# A nanobody at the surface of a myelin-associated glycoprotein-like protein

The surface this nanobody covers is mostly loops, with a few strand residues between them, and it mixes aromatic, nonpolar and charged side chains. It belongs to a myelin-associated glycoprotein-like protein from Pseudocrenilabrinae, and the sequence may represent a single domain. All structures and changes in binding here are computed, not measured.

Target sequence: MSFVTVQSVNIMTGIMLLSLLFIPKPSTACPEYSDLFITAPTEMEALSGSCLQIPCSFSAAGPVKFDIRRAVFGVWIKNHSNVNKFPNNEISNSSGTVNIYPMKITGNLKEKNCTTLFSNLTTTYTNTYYFRIMNWPFRATAACDPLKIKIK

Starting nanobody: EVQLQASGGGFVQPGGSLRLSCAASGSGFSDYSIGWFRQAPGKEREFVSAIDSEDRDGSYYADSVKGRFTISRDNSKNTVYLQMNSLRAEDTATYYCAPLGSDRYPYSPKYWGQGTQVTVSS

Computed backbone of the complex, before any changes:
């Protein structure tokens, strides 16, 4: 009786997960390949004048491996994920060469932790954001994992 | 869009040398970092070497080929080269070239082309 009840709950949960997987939704499927995925809230809200901590972890895939023996940099991108086409959408990086938005990665990237503190919020920061790893020769943007942030 | 074609494979004895070419057609070749990959029958495709688009990060080699293989590029000819020296039987594979680090060109078979066969045998 309890096993049947557990199966029924698992079946219902599995049906929801299978439906998401069969209908390529942003969190678990992409139209093509992605070499980087993040686990973070999909939507967040915050008040102007405050700070927002974004919990974040990532996983890497593909034939070029992520390797902690090499330099690792994190990059935040606004609006559109393709930085090659829209290079001005890079708004912060952990190397310190770009600091347009006050997004500081506080997690240890070598532990695959991309937790970020977004400070001094203003309503102009309301946007969709994407995360990117630079770990030459591994480079990838988590284009299937947008983070929407609304500042009120 | 860039399109890449690998060539220059062949038969060679152990200890021999080959030079592979990755020729690009289309626009924007100098903007792409290029990688070499190889796949032996029954094995997964593995990374071999990479060269950065603007010589900022330079060249990178997998441990299995470091010191034996040299990657270079000539943007005036839209070509990347892989000089393979001191070849061993375990280097036998189909070699592919592909653009790296691009969300436009993920690691998908349609972007890798046909490859070129390298066979190292006595």

Numbering runs sequentially along each chain, without an antibody scheme. In the starting model, the binder's three variable loops (CDR1 to CDR3) gather around target Trp136, while its framework rests against target Pro63, Val64, Arg70 and Pro137. A script chooses the changes, and each candidate is compared with the parent, the best design so far.

## Around target Trp136 and Val64

What do S33R and S102V do to affinity? They sharply reduce it in the prediction. The parent's Ser33, in CDR1, lies against target Trp136, while its Ser102, in CDR3, grazes target Asn84. The candidate has no reliable pose. Arginine may crowd the tryptophan, but this pair cannot separate the two effects.

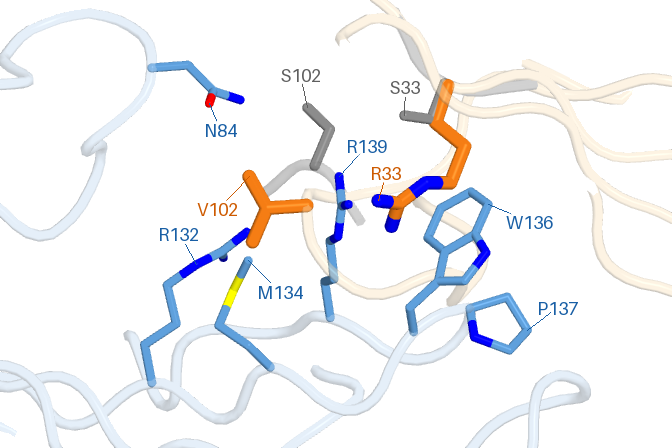
S33R and S102V overlaid on the parent's pose near target Trp136 and Asn84, with old side chains gray, new ones orange and target residues blue. Here and below, any dashes link polar atoms that lie close in one sampled model; a bond that most other predictions lack is treated as absent in the text.

Are A50Y and Y107F favourable changes? No, they are predicted to be strongly unfavourable. Binder Ala50, in CDR2, meets target Trp136, and Tyr107, in CDR3, meets target Asp35, Pro63 and Val64. One change adds a bulky ring and the other removes a hydroxyl. Either could matter, as the model cannot place the candidate with confidence.

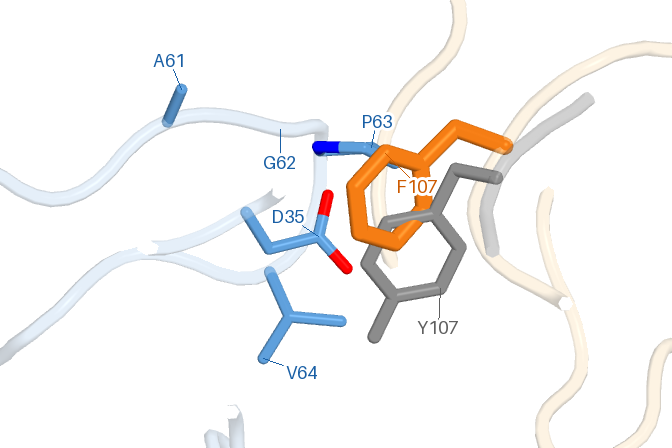
Y107F overlaid on the parent's pose, beside target Asp35, Pro63 and Val64.

Is binding better after D57L and G101D? Predicted binding is about the same, so the parent stays. Leucine at CDR2 position 57 still touches target Trp136 but gives up a salt bridge to Arg139. In CDR3, position 101 exchanges a backbone hydrogen bond to target Arg132 for a hydrogen bond to Asn84. The effects may be small, or they may cancel.

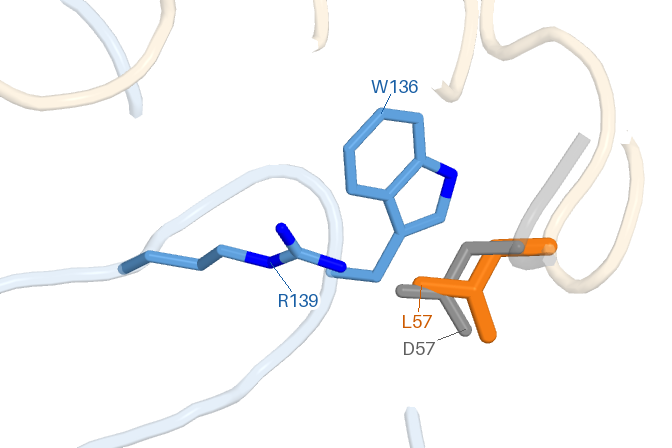
D57L beside target Trp136 and Arg139.

## The binder's loops along target Tyr33, Asn84 and Trp136

How is binding affected by L100I and Y105S? Positively, the model says, and this candidate becomes the parent. In CDR3, Leu100 rests on target Trp136, whereas Ile100 only brushes it. Binder Tyr105 has no lasting contact, but the smaller Ser105 settles against target Tyr33, as does binder Tyr107, which leaves target Val64. The loop may fit better overall, though neither change alone can take the credit.

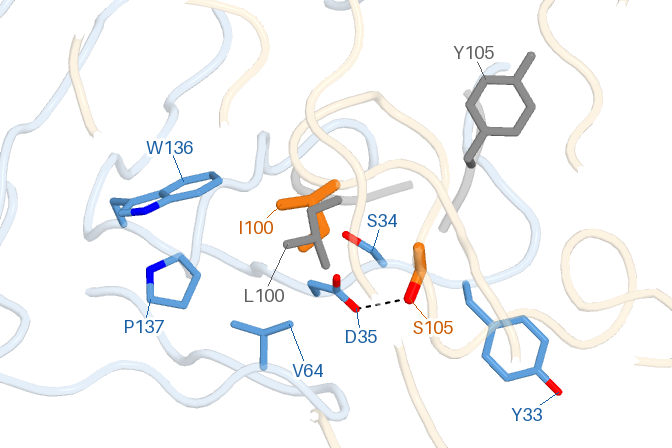
L100I and Y105S with target Tyr33, Val64 and Trp136.

What do S33A and D57E do to affinity? They raise predicted affinity, and both carry forward. The two binder positions stay against target Trp136, but Ala33 lacks serine's hydrogen bond to target Arg139, and Glu57 does not retain aspartate's salt bridge. Nearby, binder Tyr32 takes over from Asp31 in contacting target Asn84. Alanine's small nonpolar side chain may suit the tryptophan ring, though the contacts do not clearly explain the gain.

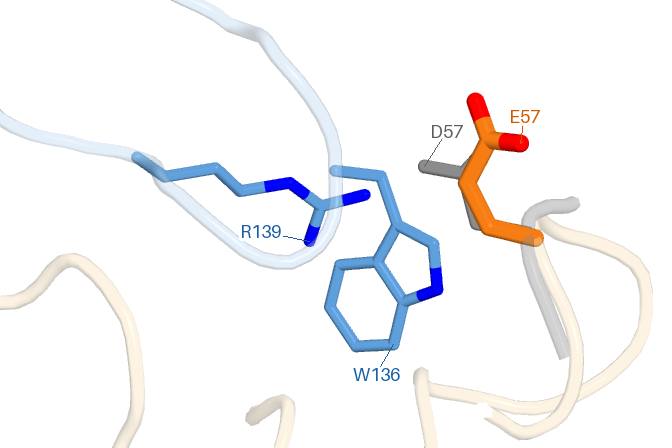
D57E next to target Trp136 and Arg139.

Do S102V and P106R favour binding? Yes, according to the prediction, and the parent takes on both CDR3 changes. Val102 grazes target Asn84 just as serine does. Arg106 lightly touches target Asn82, where proline has no steady partner, and binder Asp103 loses its hydrogen bond to that residue's backbone. These contacts leave the improvement unexplained. Valine's acceptance here does suggest that S33R is the trouble in their earlier pairing.

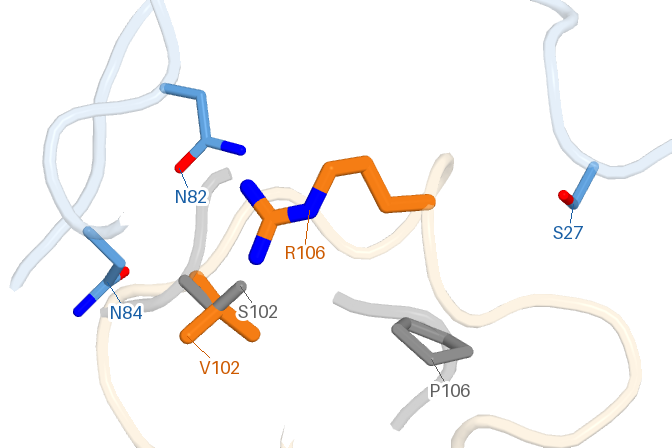
S102V and P106R near target Ser27, Asn82 and Asn84, with the old binder overlaid on the new pose.

## The charges at target Arg139 and Asp35

Is binding better after D52E and R104V? No, it is predicted to be far worse. In CDR2, Glu52 keeps aspartate's contact with target Trp136 and its salt bridge to Arg139, but binder Glu57 and Tyr60 come away from the tryptophan. In CDR3, Val104 loses arginine's packing against target Tyr33 and its salt bridge to Asp35. The longer acid may displace its neighbours, and the missing charge pair may add to the cost.

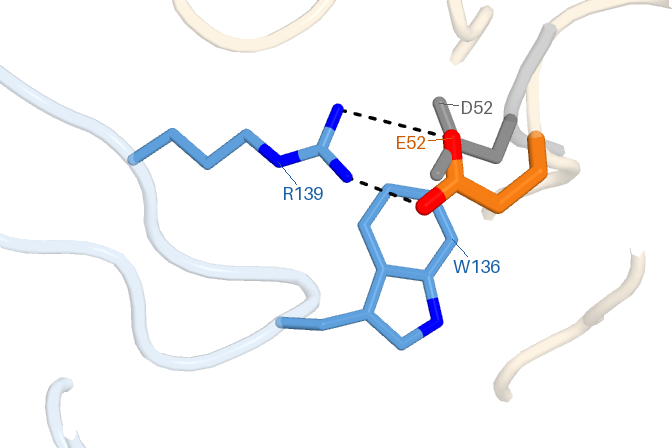
D52E with target Trp136 and Arg139.

How do D52I and R106K affect binding? Very negatively in the model, which finds no trustworthy pose. Isoleucine cannot reproduce the salt bridge from binder Asp52 to target Arg139. Lysine preserves the charge at a CDR3 position that only skims target Asn82, so losing the acid seems the likelier cause.

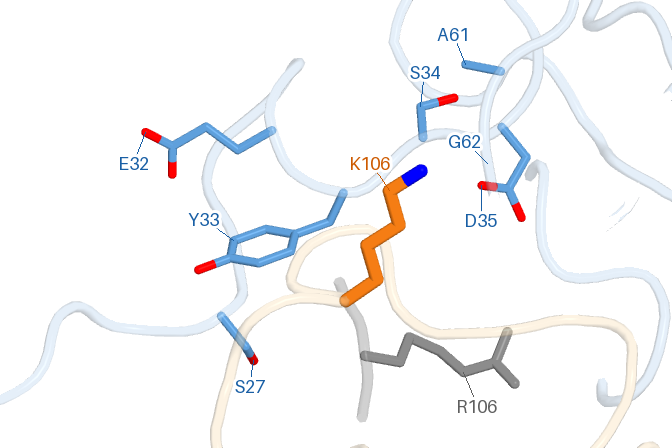
R106K overlaid on the parent's pose, near target Ser27, Tyr33 and Asp35.

What do D103S and R104H do to affinity? They leave predicted affinity roughly where it is, and neither is kept. Binder His104 gives up the salt bridge to target Asp35 and most of the contact with Tyr33. Meanwhile, binder Ser103 makes a backbone-to-backbone hydrogen bond with that tyrosine, replacing aspartate's faint contacts with target Ser81 and Ala143. The new bond may offset the loss.

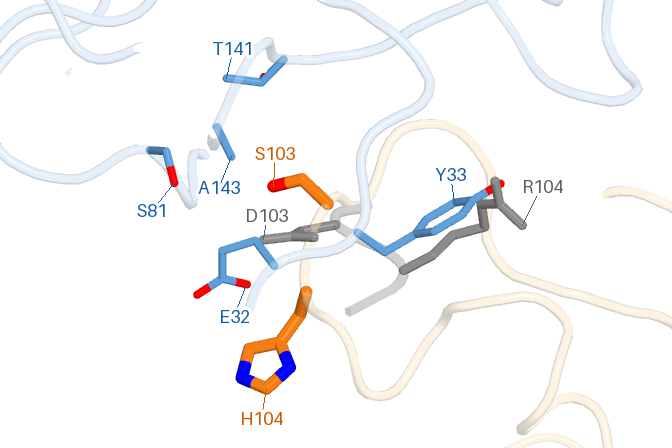
D103S and R104H near target Glu32, Tyr33 and Ser81, with the old binder overlaid on the new pose.

Are D52N and G101D favourable? No, computed binding is much weaker. Binder Asn52 still meets target Trp136, but offers Arg139 a hydrogen bond in place of a salt bridge. Binder Asp101 forms its own bridge to that arginine while losing glycine's backbone bond to target Arg132, and binder Glu57 and Tyr60 again leave the tryptophan. Since G101D is tolerated in an earlier pair, the negative charge probably matters specifically at position 52.

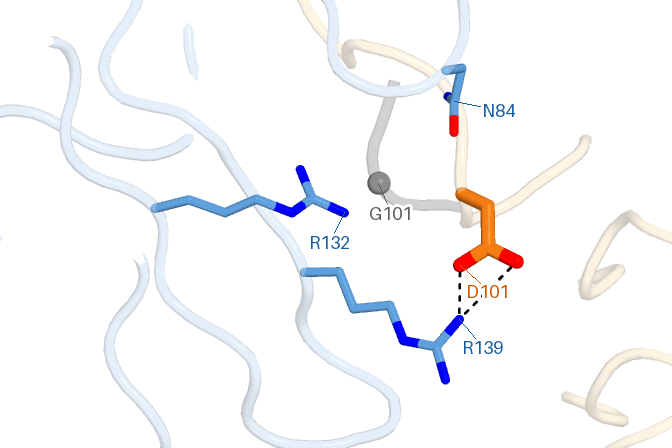
G101D among target Asn84, Arg132 and Arg139.

Does binding improve with E57K and S108G? It is essentially unchanged in the prediction, and the parent stays. Binder Lys57 loses glutamate's contact with target Trp136, while CDR3 position 108 has no stable contact as either serine or glycine. Tolerance of a charge reversal suggests that position 57 contributes little.

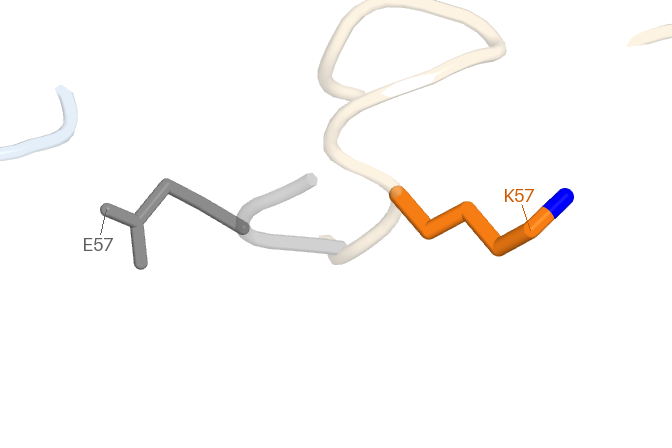
E57K with the old binder overlaid on the new pose and no target residue near enough to draw.

## CDR1 and CDR3 against the target's aromatic residues

How is binding affected by A33K and R104P? Modelled binding falls steeply, and no dependable pose emerges. Lysine puts a long, charged chain where binder Ala33 meets target Trp136. Proline constrains the CDR3 backbone and removes the arginine that engages target Tyr33 and Asp35. Either change could be responsible.

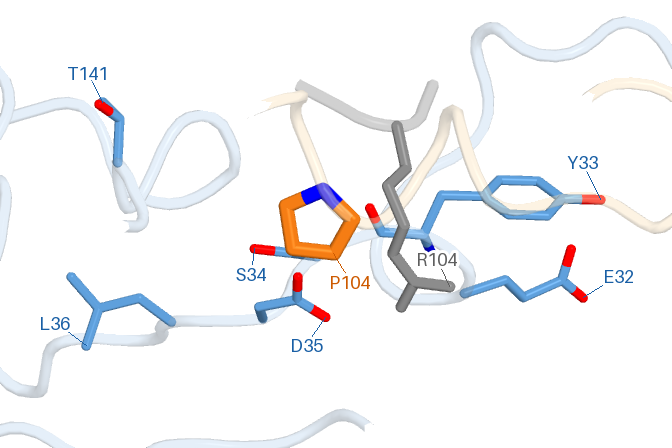
R104P overlaid on the parent's pose, beside target Tyr33 and Asp35.

What do A33V and R56Y do to affinity? They greatly reduce predicted affinity. Binder Val33 still touches target Trp136. In CDR2, Tyr56 makes no steady contact, but removes a positive charge close to target Arg139, which ought to ease repulsion. However, binder Ile100 loses the packing it has against that arginine in the parent. Valine's branched side chain may crowd the site, although the contacts hardly account for so large a drop.

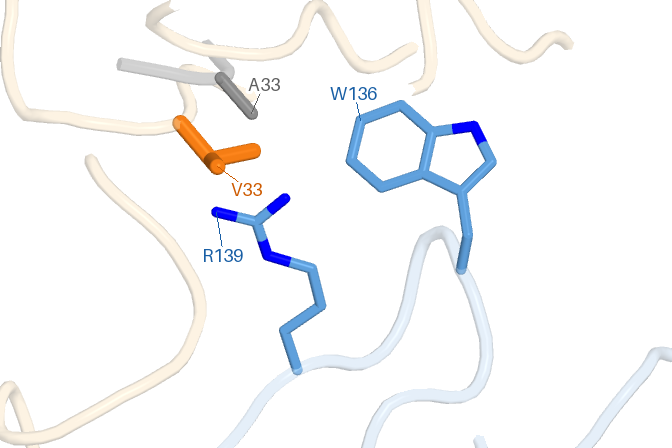
A33V beside target Trp136 and Arg139.

Are D103T and S105P favourable changes? They are predicted to be neutral and are not carried forward. Binder Thr103 trades aspartate's glancing contacts for packing against target Glu32, while Pro105 touches target Tyr33 more lightly than serine does. Binder Arg104 and Arg106 gain hydrogen bonds to the target backbone at Cys30, Pro31 and Tyr33, but framework Trp112 leaves target Pro63. Extra hydrogen bonds need not bring a net gain.

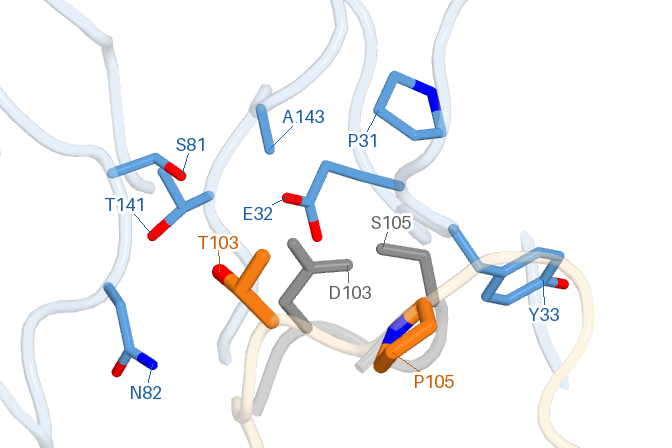
D103T and S105P along target Pro31, Glu32 and Tyr33.

Is binding better after A33W and S108Q? No, the prediction is far worse, with no convincing placement of the binder. The parent's Ser108 has no regular partner, whereas its Ala33 sits directly against target Trp136. A large ring there plausibly clashes, consistent with every candidate that makes position 33 bigger than serine.

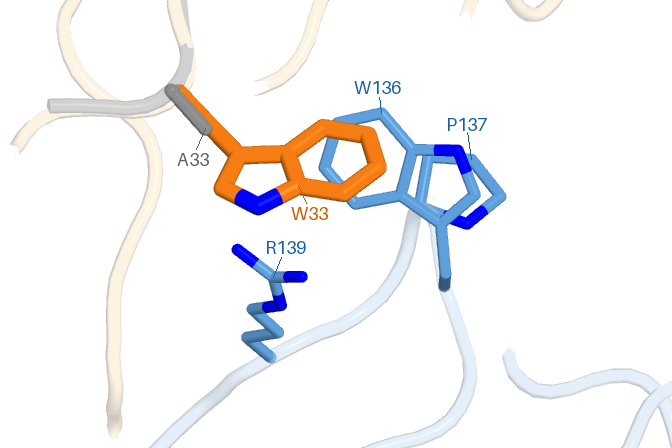
A33W overlaid on the parent's pose, near target Trp136, Pro137 and Arg139.

How is binding affected by S105P and R106K? Hardly at all in the model, so the parent stays. Binder Pro105 rests against target Tyr33 as serine does, and Lys106 gives up only a light touch on target Asn82. Elsewhere, binder Asp103 picks up target Thr141, while binder Tyr32 and Trp112 part from target Asn84 and Pro63. Tolerance of lysine here points again to D52I as the problem in their earlier pairing.

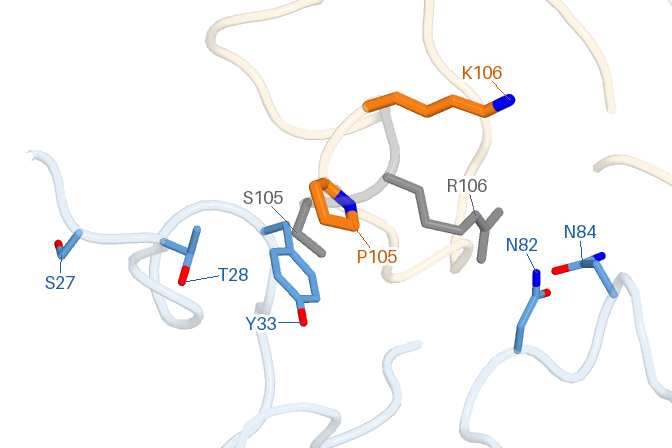
S105P and R106K near target Tyr33, Asn82 and Asn84.

What do I100N and S105Y do to affinity? They reduce it by a wide predicted margin, and the pose is uncertain. Asparagine puts a polar amide where binder Ile100 leans on target Arg139. Tyrosine restores the bulky starting residue where binder Ser105 meets target Tyr33. These positions change together in an earlier improvement too, so their separate contributions remain unresolved.

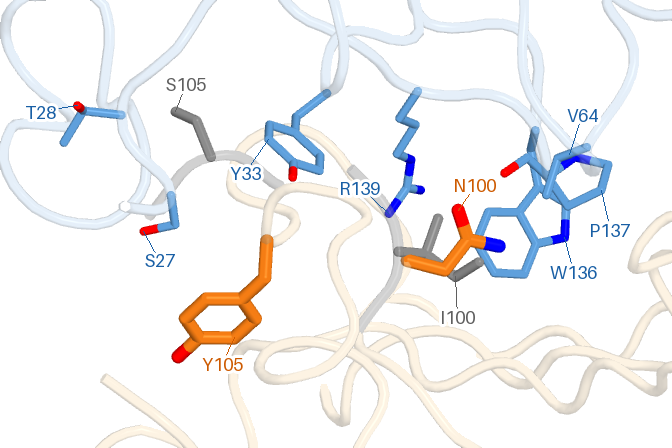
I100N and S105Y overlaid on the parent's pose, near target Tyr33, Trp136 and Arg139.

## The whole interface

The best design carries S33A, D57E, L100I, S102V, Y105S and P106R. It is predicted to bind far better than the starting nanobody, and its interface is modelled with confidence.

Final nanobody: EVQLQASGGGFVQPGGSLRLSCAASGSGFSDYAIGWFRQAPGKEREFVSAIDSEDREGSYYADSVKGRFTISRDNSKNTVYLQMNSLRAEDTATYYCAPIGVDRSRYSPKYWGQGTQVTVSS

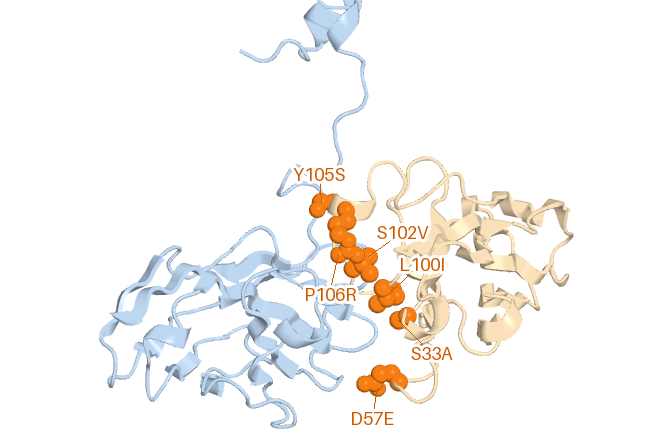
The final complex, with the target pale blue, the binder pale orange and the side chains that differ from the start as orange spheres.

The predictions favour a binder that fits closely around target Trp136 and Arg139. That means small side chains at binder positions 33 and 50, alanine in the best design, and aspartate at 52 for the salt bridge. The framework aromatics Phe37, Phe47, Tyr60 and Trp112 cover target Pro63, Val64, Arg70 and Pro137, though no candidate tests them.

In CDR3, the favoured combination has nonpolar Ile100 against target Arg139 and a compact residue at 105 against target Tyr33. Binder Gly101 offers its backbone to target Arg132, and Arg104 pairs with target Asp35, though each can be replaced in some company. Binder positions 57, 103 and 106 also accept some variety.

The changes to avoid are enlarging binder position 33 and replacing Asp52, even with a close relative such as glutamate or asparagine. Each is tested only alongside a second change, but every candidate that does either is predicted to bind far worse.